Q: The target is a DUF3253 domain-containing protein from Flavobacteriales.

Target sequence: MSKNVEEQIKDLHLQFAEERGLDKTYCPSEVARKFAPDIWRDKMDLVREVADNLVTSGQLIALQKGVKIVKKPSEARGPIRLQKKRSKSN

Starting minibinder: SLLKIILKKLKELARLLGKYEFSYFENETNESIKWIEKKPIPKFIYNFIKEMKDSMKFIDKDLGGSKSVKEIIKLLKELKKDAKEFKNQ

Co-folded model of the target and the binder:
């Protein structure tokens, strides 16, 4: 239990992304519910903020209505989905 | 029409999600309904339903399922079948 909250949330994002693969998505609320089921709503802003770094570093993409978005997960209005980013090298 | 049936069931899905306090998924469903009413793209409809069903099955398995989650999954199974048919037309 020595990991900070942001690192724990990052690990969950990566776990969900890997489990869903390149053909499925997950939403931030799934991460929040896994991390803190009783207070998941309170964690939603942080969950989206952690996703920002993973999108910027090229590990995830964010989508709305099935289309990749340019805005950061924390700045997008309304629900989003997240997905593992496909590697160009295969 | 099959689209009318799908939209009716999606509205019922949103109602159930709200009733059982799945507000993020309720909001997602309501936004998708608005989009579908403007532009009913079969692949989008099918993919949305499949993604929702995947999320609800995860919740049922790992984060606490109940009679409410199983009711939602039952409706999503019906929706997925209808949406697949619509996509294939």
């Amino acid at each position: 239990m020595s990991k900070n909250v942001e690192e724990q949330i990052k690990d969950l994002h990566l776990q969900f992304a890997e489990e869903r693969g390149l053909d499925k998505t997950y939403c931030p609320s799934e991460v929040a519910r896994k991390f803190a089921p009783d207070i998941w709503r309170d964690k939603m802003d942080l969950v989206r903020e952690v996703a920002d770094n993973l999108v910027t570093s090229g590990q995830l993409i964010a989508l709305q209505k099935g289309v990749k978005i340019v805005k950061k997960p924390s700045e997008a209005r309304g629900p989003i989905r997240l997905q593992k980013k496909r590697s160009k090298s295969n | 029409s099959l689209l009318k049936i799908i939209l009716k069931k999606l509205k019922e899905l949103a109602r159930l999600l709200g009733k059982y306090e799945f507000s993020y998924f309720e909001n997602e469903t309501n936004e998708s309904i608005k989009w579908i009413e403007k532009k009913p793209i079969p692949k989008f409809i099918y993919n949305f339903i499949k993604e929702m069903k995947d999320s609800m099955k995860f919740i049922d398995k790992d984060l606490g399922g109940s009679k409410s989650v199983k009711e939602i999954i039952k409706l999503l199974k019906e929706l997925k079948k209808d949406a697949k048919e619509f996509k294939n037309q």

A: All structures and outcomes here are computed predictions, not measurements.

Q: The first trial changes the binder's glutamate 51 to proline and aspartate 54 to leucine. What happens?

A: Glu51 hydrogen-bonds to target Thr25, while Asp54 only grazes target Arg20 and Lys24. The variant ranks far worse than the start, and its placement is uncertain. Proline probably disturbs the binder's third helix, though the mutations are not tested separately.

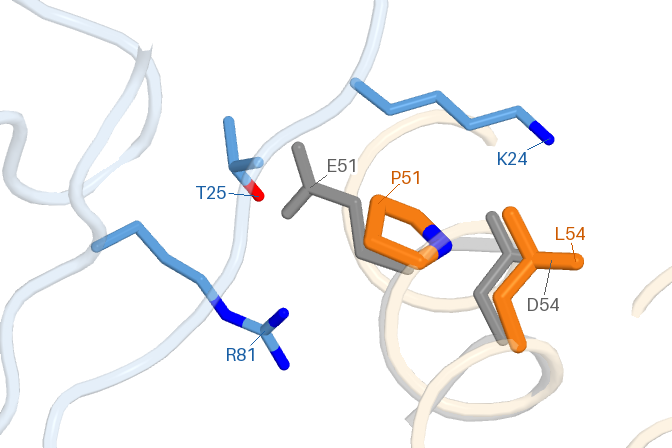
Glutamate 51 to proline and aspartate 54 to leucine, laid onto the earlier pose, with old side chains gray, new ones orange and target Lys24, Thr25 and Arg81 blue. Here and below, any dashes link polar atoms that lie close in one sampled model; some don't hold up in repeat predictions, and the text doesn't count them.

Q: What about glutamate 21 to arginine with asparagine 27 to glutamate?

A: Glu21, in a loop, makes a backbone hydrogen bond to target Arg41, and Asn27 rests against target Pro79. Predicted binding is stronger, so this becomes the incumbent. Arg21's backbone bonds to target Arg33 instead, Glu27 stays against Pro79, and binder Phe58 leaves target Phe16. These contacts do not readily explain the gain.

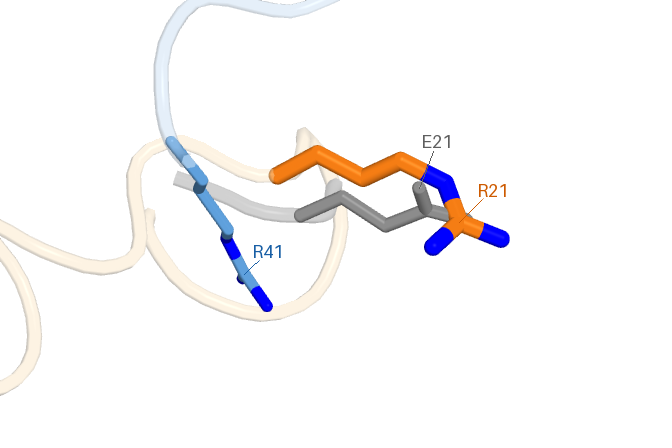
Glutamate 21 to arginine, with target Arg41.

Q: And serine 23 to tyrosine with glutamate 28 to tryptophan?

A: Both sit in the second helix. Ser23 hydrogen-bonds to target Arg41, while Glu28 touches target Pro79 and forms a salt bridge with target Arg81. This is expected to be a far weaker binder. No reliable arrangement emerges, perhaps because a charge pair is lost and two large rings need room.

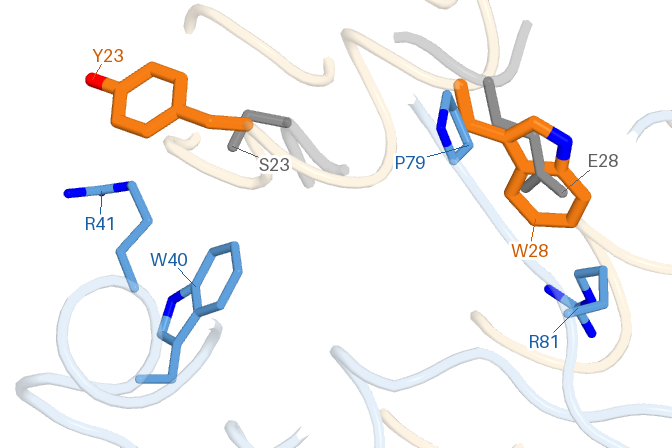
Glutamate 28 to tryptophan and serine 23 to tyrosine, with target Trp40, Arg41, Pro79 and Arg81.

Q: How does phenylalanine 22 to tyrosine fare with tyrosine 24 to valine?

A: Phe22 lies against target Arg33. Tyr24 covers target Cys27, Pro28, Ser29, Trp40, Met44 and Pro79 and hydrogen-bonds to the backbone of target Ile80. The ranking is about the same, and the incumbent stays. Tyr22 still meets Arg33, while Val24 keeps only Ser29 and Trp40, suggesting that the ring at 24 matters less than its many contacts imply.

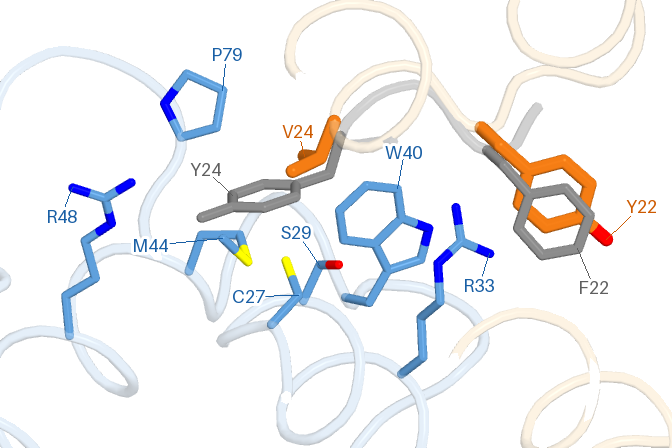
Tyrosine 24 to valine and phenylalanine 22 to tyrosine, with target Cys27, Ser29, Arg33, Trp40, Met44, Arg48 and Pro79.

Q: What comes of isoleucine 59 to phenylalanine and aspartate 62 to alanine?

A: In the third helix, Ile59 brushes target Glu30 and Asp62 brushes target Lys34. The pair ranks better and is carried forward. Phe59 presses against target Glu30 and Arg33, Ala62 has no lasting contact, and binder Asp54 gains a salt bridge to target Lys24. Closer seating of this helix may be the reason.

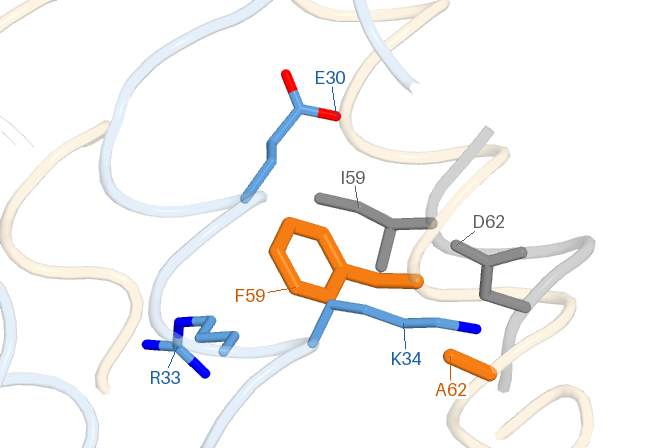
Isoleucine 59 to phenylalanine and aspartate 62 to alanine, with target Glu30, Arg33 and Lys34.

Q: Next is glutamate 51 to asparagine with phenylalanine 59 to isoleucine. How does it compare?

A: Glu51 bonds to target Thr25 and touches target Arg81; Phe59 meets target Glu30 and Arg33. Predicted binding is weaker than the incumbent's. Asn51 adds a bond to Thr25's backbone but leaves Arg81, Ile59 hardly reaches Arg33, and binder Arg21 loses its bond there. Thinner coverage of Arg33 may be the cost.

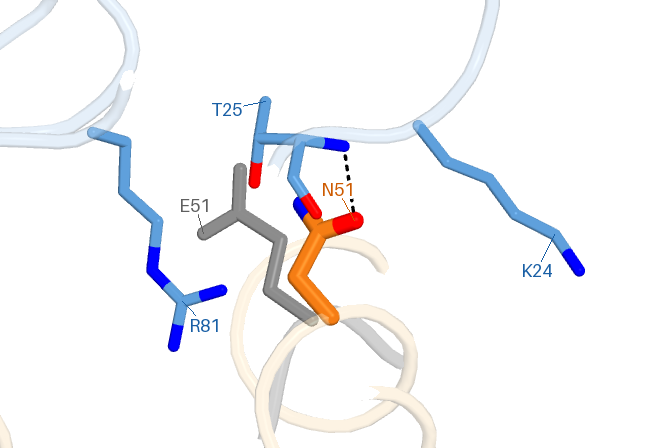
Glutamate 51 to asparagine, with target Lys24, Thr25 and Arg81.

Q: And tyrosine 24 to aspartate with phenylalanine 59 to leucine?

A: Tyr24 spans the patch around target Trp40 and Pro79, and Phe59 lies on target Glu30 and Arg33. This variant ranks worse. Asp24 hydrogen-bonds to target Ser29, pairs with Arg33 and touches Trp40, while Leu59 keeps only Arg33. Binder Arg21 and Phe22 both lose Arg33, which might outweigh the new bonds, but neither mutation can be blamed alone.

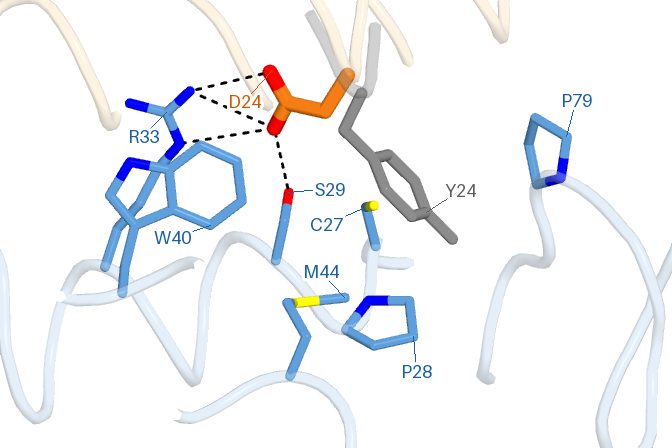
Tyrosine 24 to aspartate, with target Cys27, Pro28, Ser29, Arg33, Trp40, Met44 and Pro79.

Q: What do glutamate 31 to phenylalanine and glutamate 51 to aspartate do?

A: Glu31 forms a salt bridge with target Lys65 and touches target Pro79; Glu51 contacts target Thr25 and Arg81. The result is expected to be a weaker binder. Phe31 leans on Lys65 without pairing with its charge, and the shorter Asp51 keeps Thr25 but misses Arg81. Either loss could contribute.

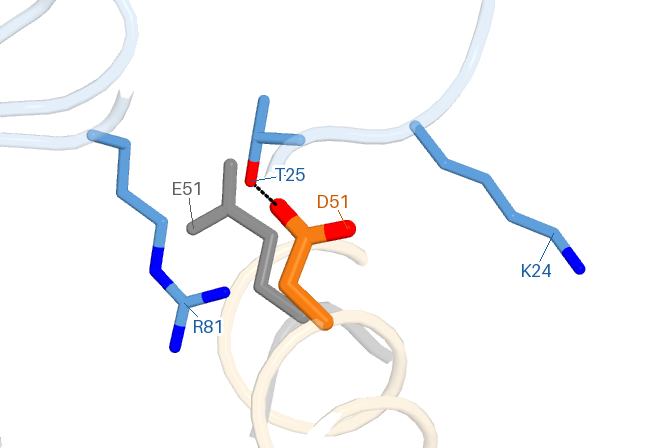
Glutamate 51 to aspartate, with target Lys24, Thr25 and Arg81.

Q: How about glutamate 27 to asparagine with phenylalanine 59 to glutamate?

A: Glu27 sits against target Pro79, and Phe59 against target Glu30 and Arg33. Predicted binding is far weaker, with no dependable placement. Since the starting design accommodates Asn27, suspicion falls on Glu59, which would put a negative charge beside Glu30.

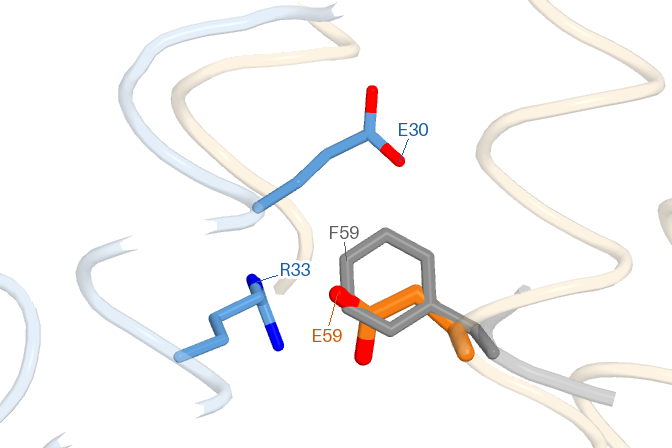
Phenylalanine 59 to glutamate, with target Glu30 and Arg33.

Q: And phenylalanine 44 to serine with glutamate 51 to isoleucine?

A: Phe44 rests on target Lys65, while Glu51 bonds to target Thr25 and touches target Arg81. This trial ranks far worse, and the complex is too uncertain to read. Plausibly, serine is too small to cover the lysine, and isoleucine's side chain cannot supply the hydrogen bond.

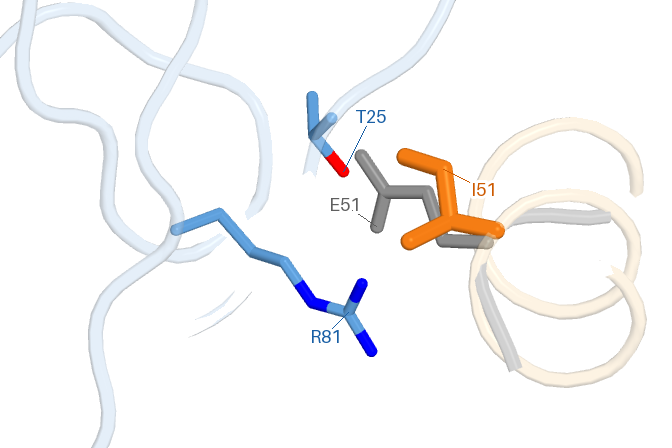
Glutamate 51 to isoleucine, laid onto the earlier pose, with target Thr25 and Arg81.

Q: What follows from tyrosine 24 to leucine and glutamate 27 to threonine?

A: Both old residues touch target Pro79, and Tyr24 extends across to target Trp40. A far weaker binder is expected, with no settled position on the target. Valine is tolerated at 24, so losing the ring seems an insufficient explanation. Leucine's shape or threonine's low helix preference might matter.

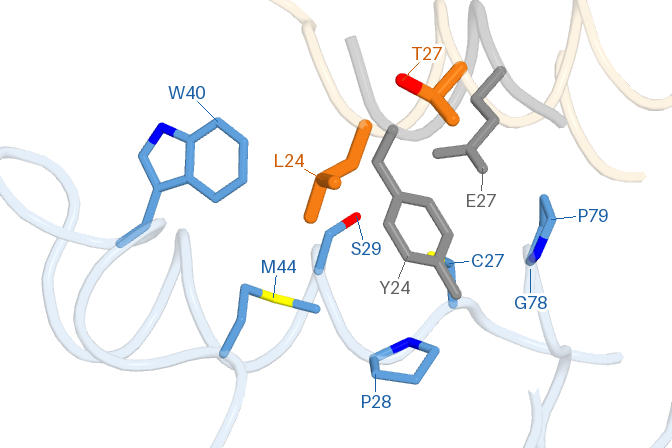
Tyrosine 24 to leucine and glutamate 27 to threonine, with target Cys27, Pro28, Ser29, Trp40, Met44, Gly78 and Pro79.

Q: What about glutamate 31 to leucine with aspartate 54 to proline?

A: Each holds a salt bridge, Glu31 with target Lys65 and Asp54 with target Lys24. The variant ranks far worse and cannot be placed reliably. Neither replacement is charged, and proline probably distorts the third helix as well.

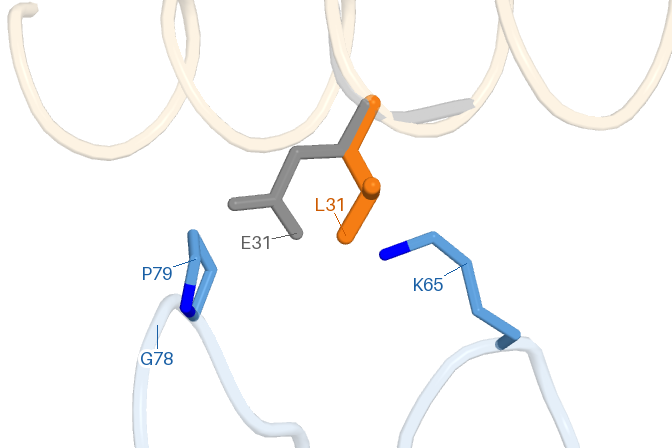
Glutamate 31 to leucine, laid onto the earlier pose, with target Lys65, Gly78 and Pro79.

Q: How do phenylalanine 59 to isoleucine and alanine 62 to leucine fare?

A: Phe59 contacts target Glu30 and Arg33, while Ala62 has no regular partner. Predicted binding is stronger, making this the incumbent. Ile59 only skims Arg33, but Leu62 now lies against it, and binder Phe58 gains Glu30. Ile59 also appears in an earlier variant that ranks worse, so leucine, a helical turn away, may be making up the coverage.

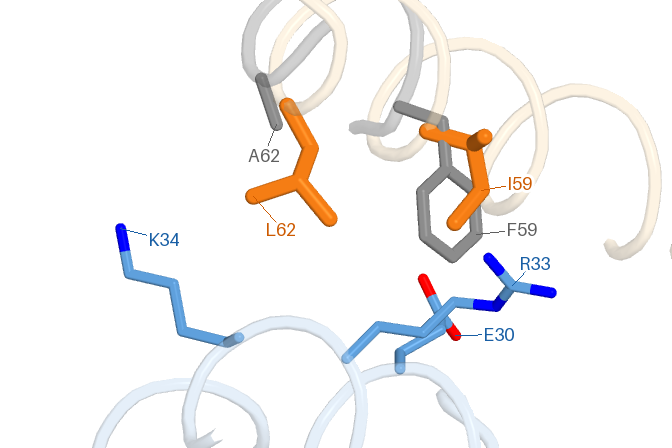
Phenylalanine 59 to isoleucine and alanine 62 to leucine, with target Glu30, Arg33 and Lys34.

Q: And arginine 21 to glycine with tyrosine 24 to aspartate?

A: Arg21's backbone now bonds to target Arg41. Tyr24 touches target Cys27, Ser29, Met44 and Pro79 and bonds to the backbone of target Ile80. This ranks better, and both mutations are kept. Gly21 grazes Arg41. Asp24 again bonds to Ser29, touches target Trp40 and pairs with target Arg33, which binder Phe25 and Ile59 now also contact. Unlike in its earlier trial, aspartate may benefit from a more flexible loop or different packing around Arg33.

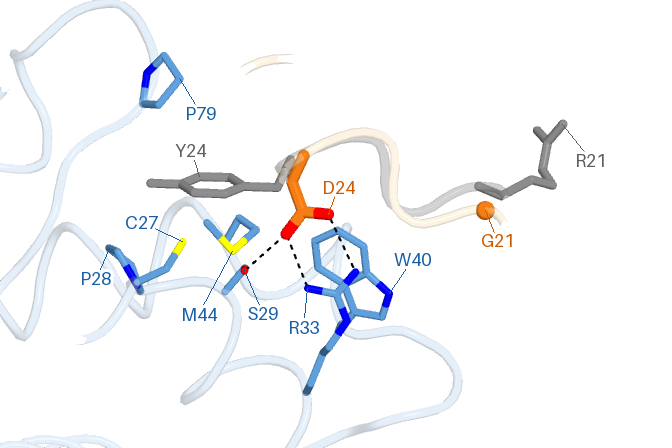
Tyrosine 24 to aspartate and arginine 21 to glycine, with target Cys27, Pro28, Ser29, Arg33, Trp40, Met44 and Pro79.

Q: What happens with aspartate 54 to tryptophan and leucine 62 to tryptophan?

A: Asp54 has its salt bridge to target Lys24, and Leu62 covers target Arg33. Predicted binding is far weaker. Trp54 touches Lys24 without a charge pair, Trp62 merely brushes target Lys34, and binder Phe25 loses Arg33. Bulk seems a poor substitute for matched charge and fit.

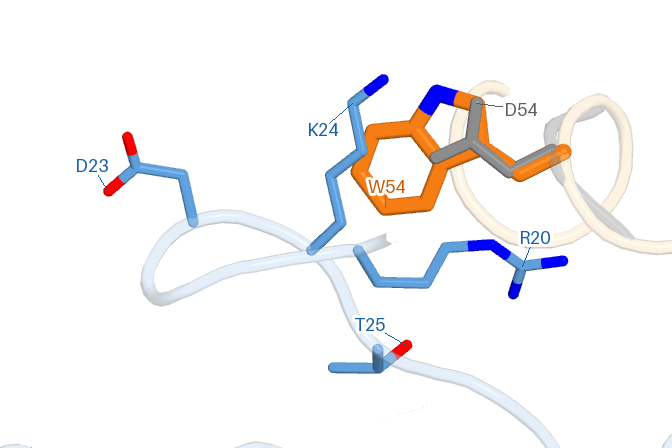
Aspartate 54 to tryptophan, with target Arg20, Asp23, Lys24 and Thr25.

Q: And tryptophan 35 to valine with glutamate 51 to asparagine?

A: Trp35 lies on target Lys65, and Glu51 now contacts only target Thr25. This is expected to be a stronger binder and becomes the incumbent. Val35 keeps Lys65, and Asn51 bonds to both Thr25's side chain and its backbone. Binder Glu31 gains contact with Lys65, binder Phe44 with target Gly66, and binder Lys50 bonds to target Asp23's backbone. Asparagine may suit this setting because it has no contact with target Arg81 to surrender, though valine could share the credit.

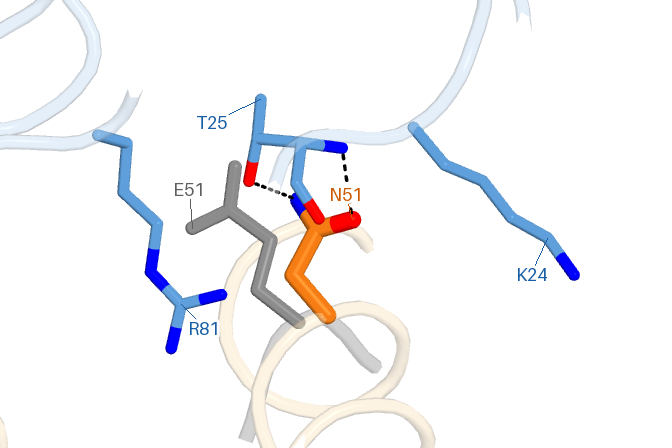
Glutamate 51 to asparagine, with target Lys24, Thr25 and Arg81.

Q: Which design is best overall?

A: That incumbent, which ranks far better than the start and has a confidently predicted interface: SLLKIILKKLKELARLLGKYGFSDFEEETNESIKVIEKKPIPKFIYNFIKNMKDSMKFIDKLLGGSKSVKEIIKLLKELKKDAKEFKNQ

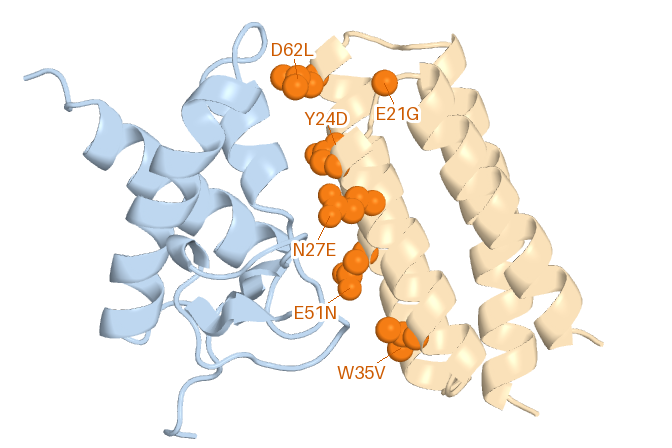
The whole final complex, with the target pale blue, the binder pale orange and side chains that differ from the start as orange spheres.

Q: What does this target want from a binder?

A: The predictions favor acidic side chains facing its basic ones: binder Asp24, Glu28 and Asp54 against target Arg33, Arg81 and Lys24, respectively. They also favor nonpolar cover, with binder Phe25, Ile59 and Leu62 around target Arg33, binder Phe58 on target Phe16, and binder Val35 and Phe44 on target Lys65. Small polar residues complete the interface, binder Asn51 bonding to target Thr25 and binder Ser55 to target Glu30 and Arg81.

They disfavor proline in the third helix, tryptophan in place of the acids at 28 and 54, a nonpolar residue at 51 and a negative charge at 59. Mutations come in pairs throughout, so these preferences are inferences, and context matters: binder Asp24, Asn51 and Ile59 each appear in both better- and worse-ranking variants.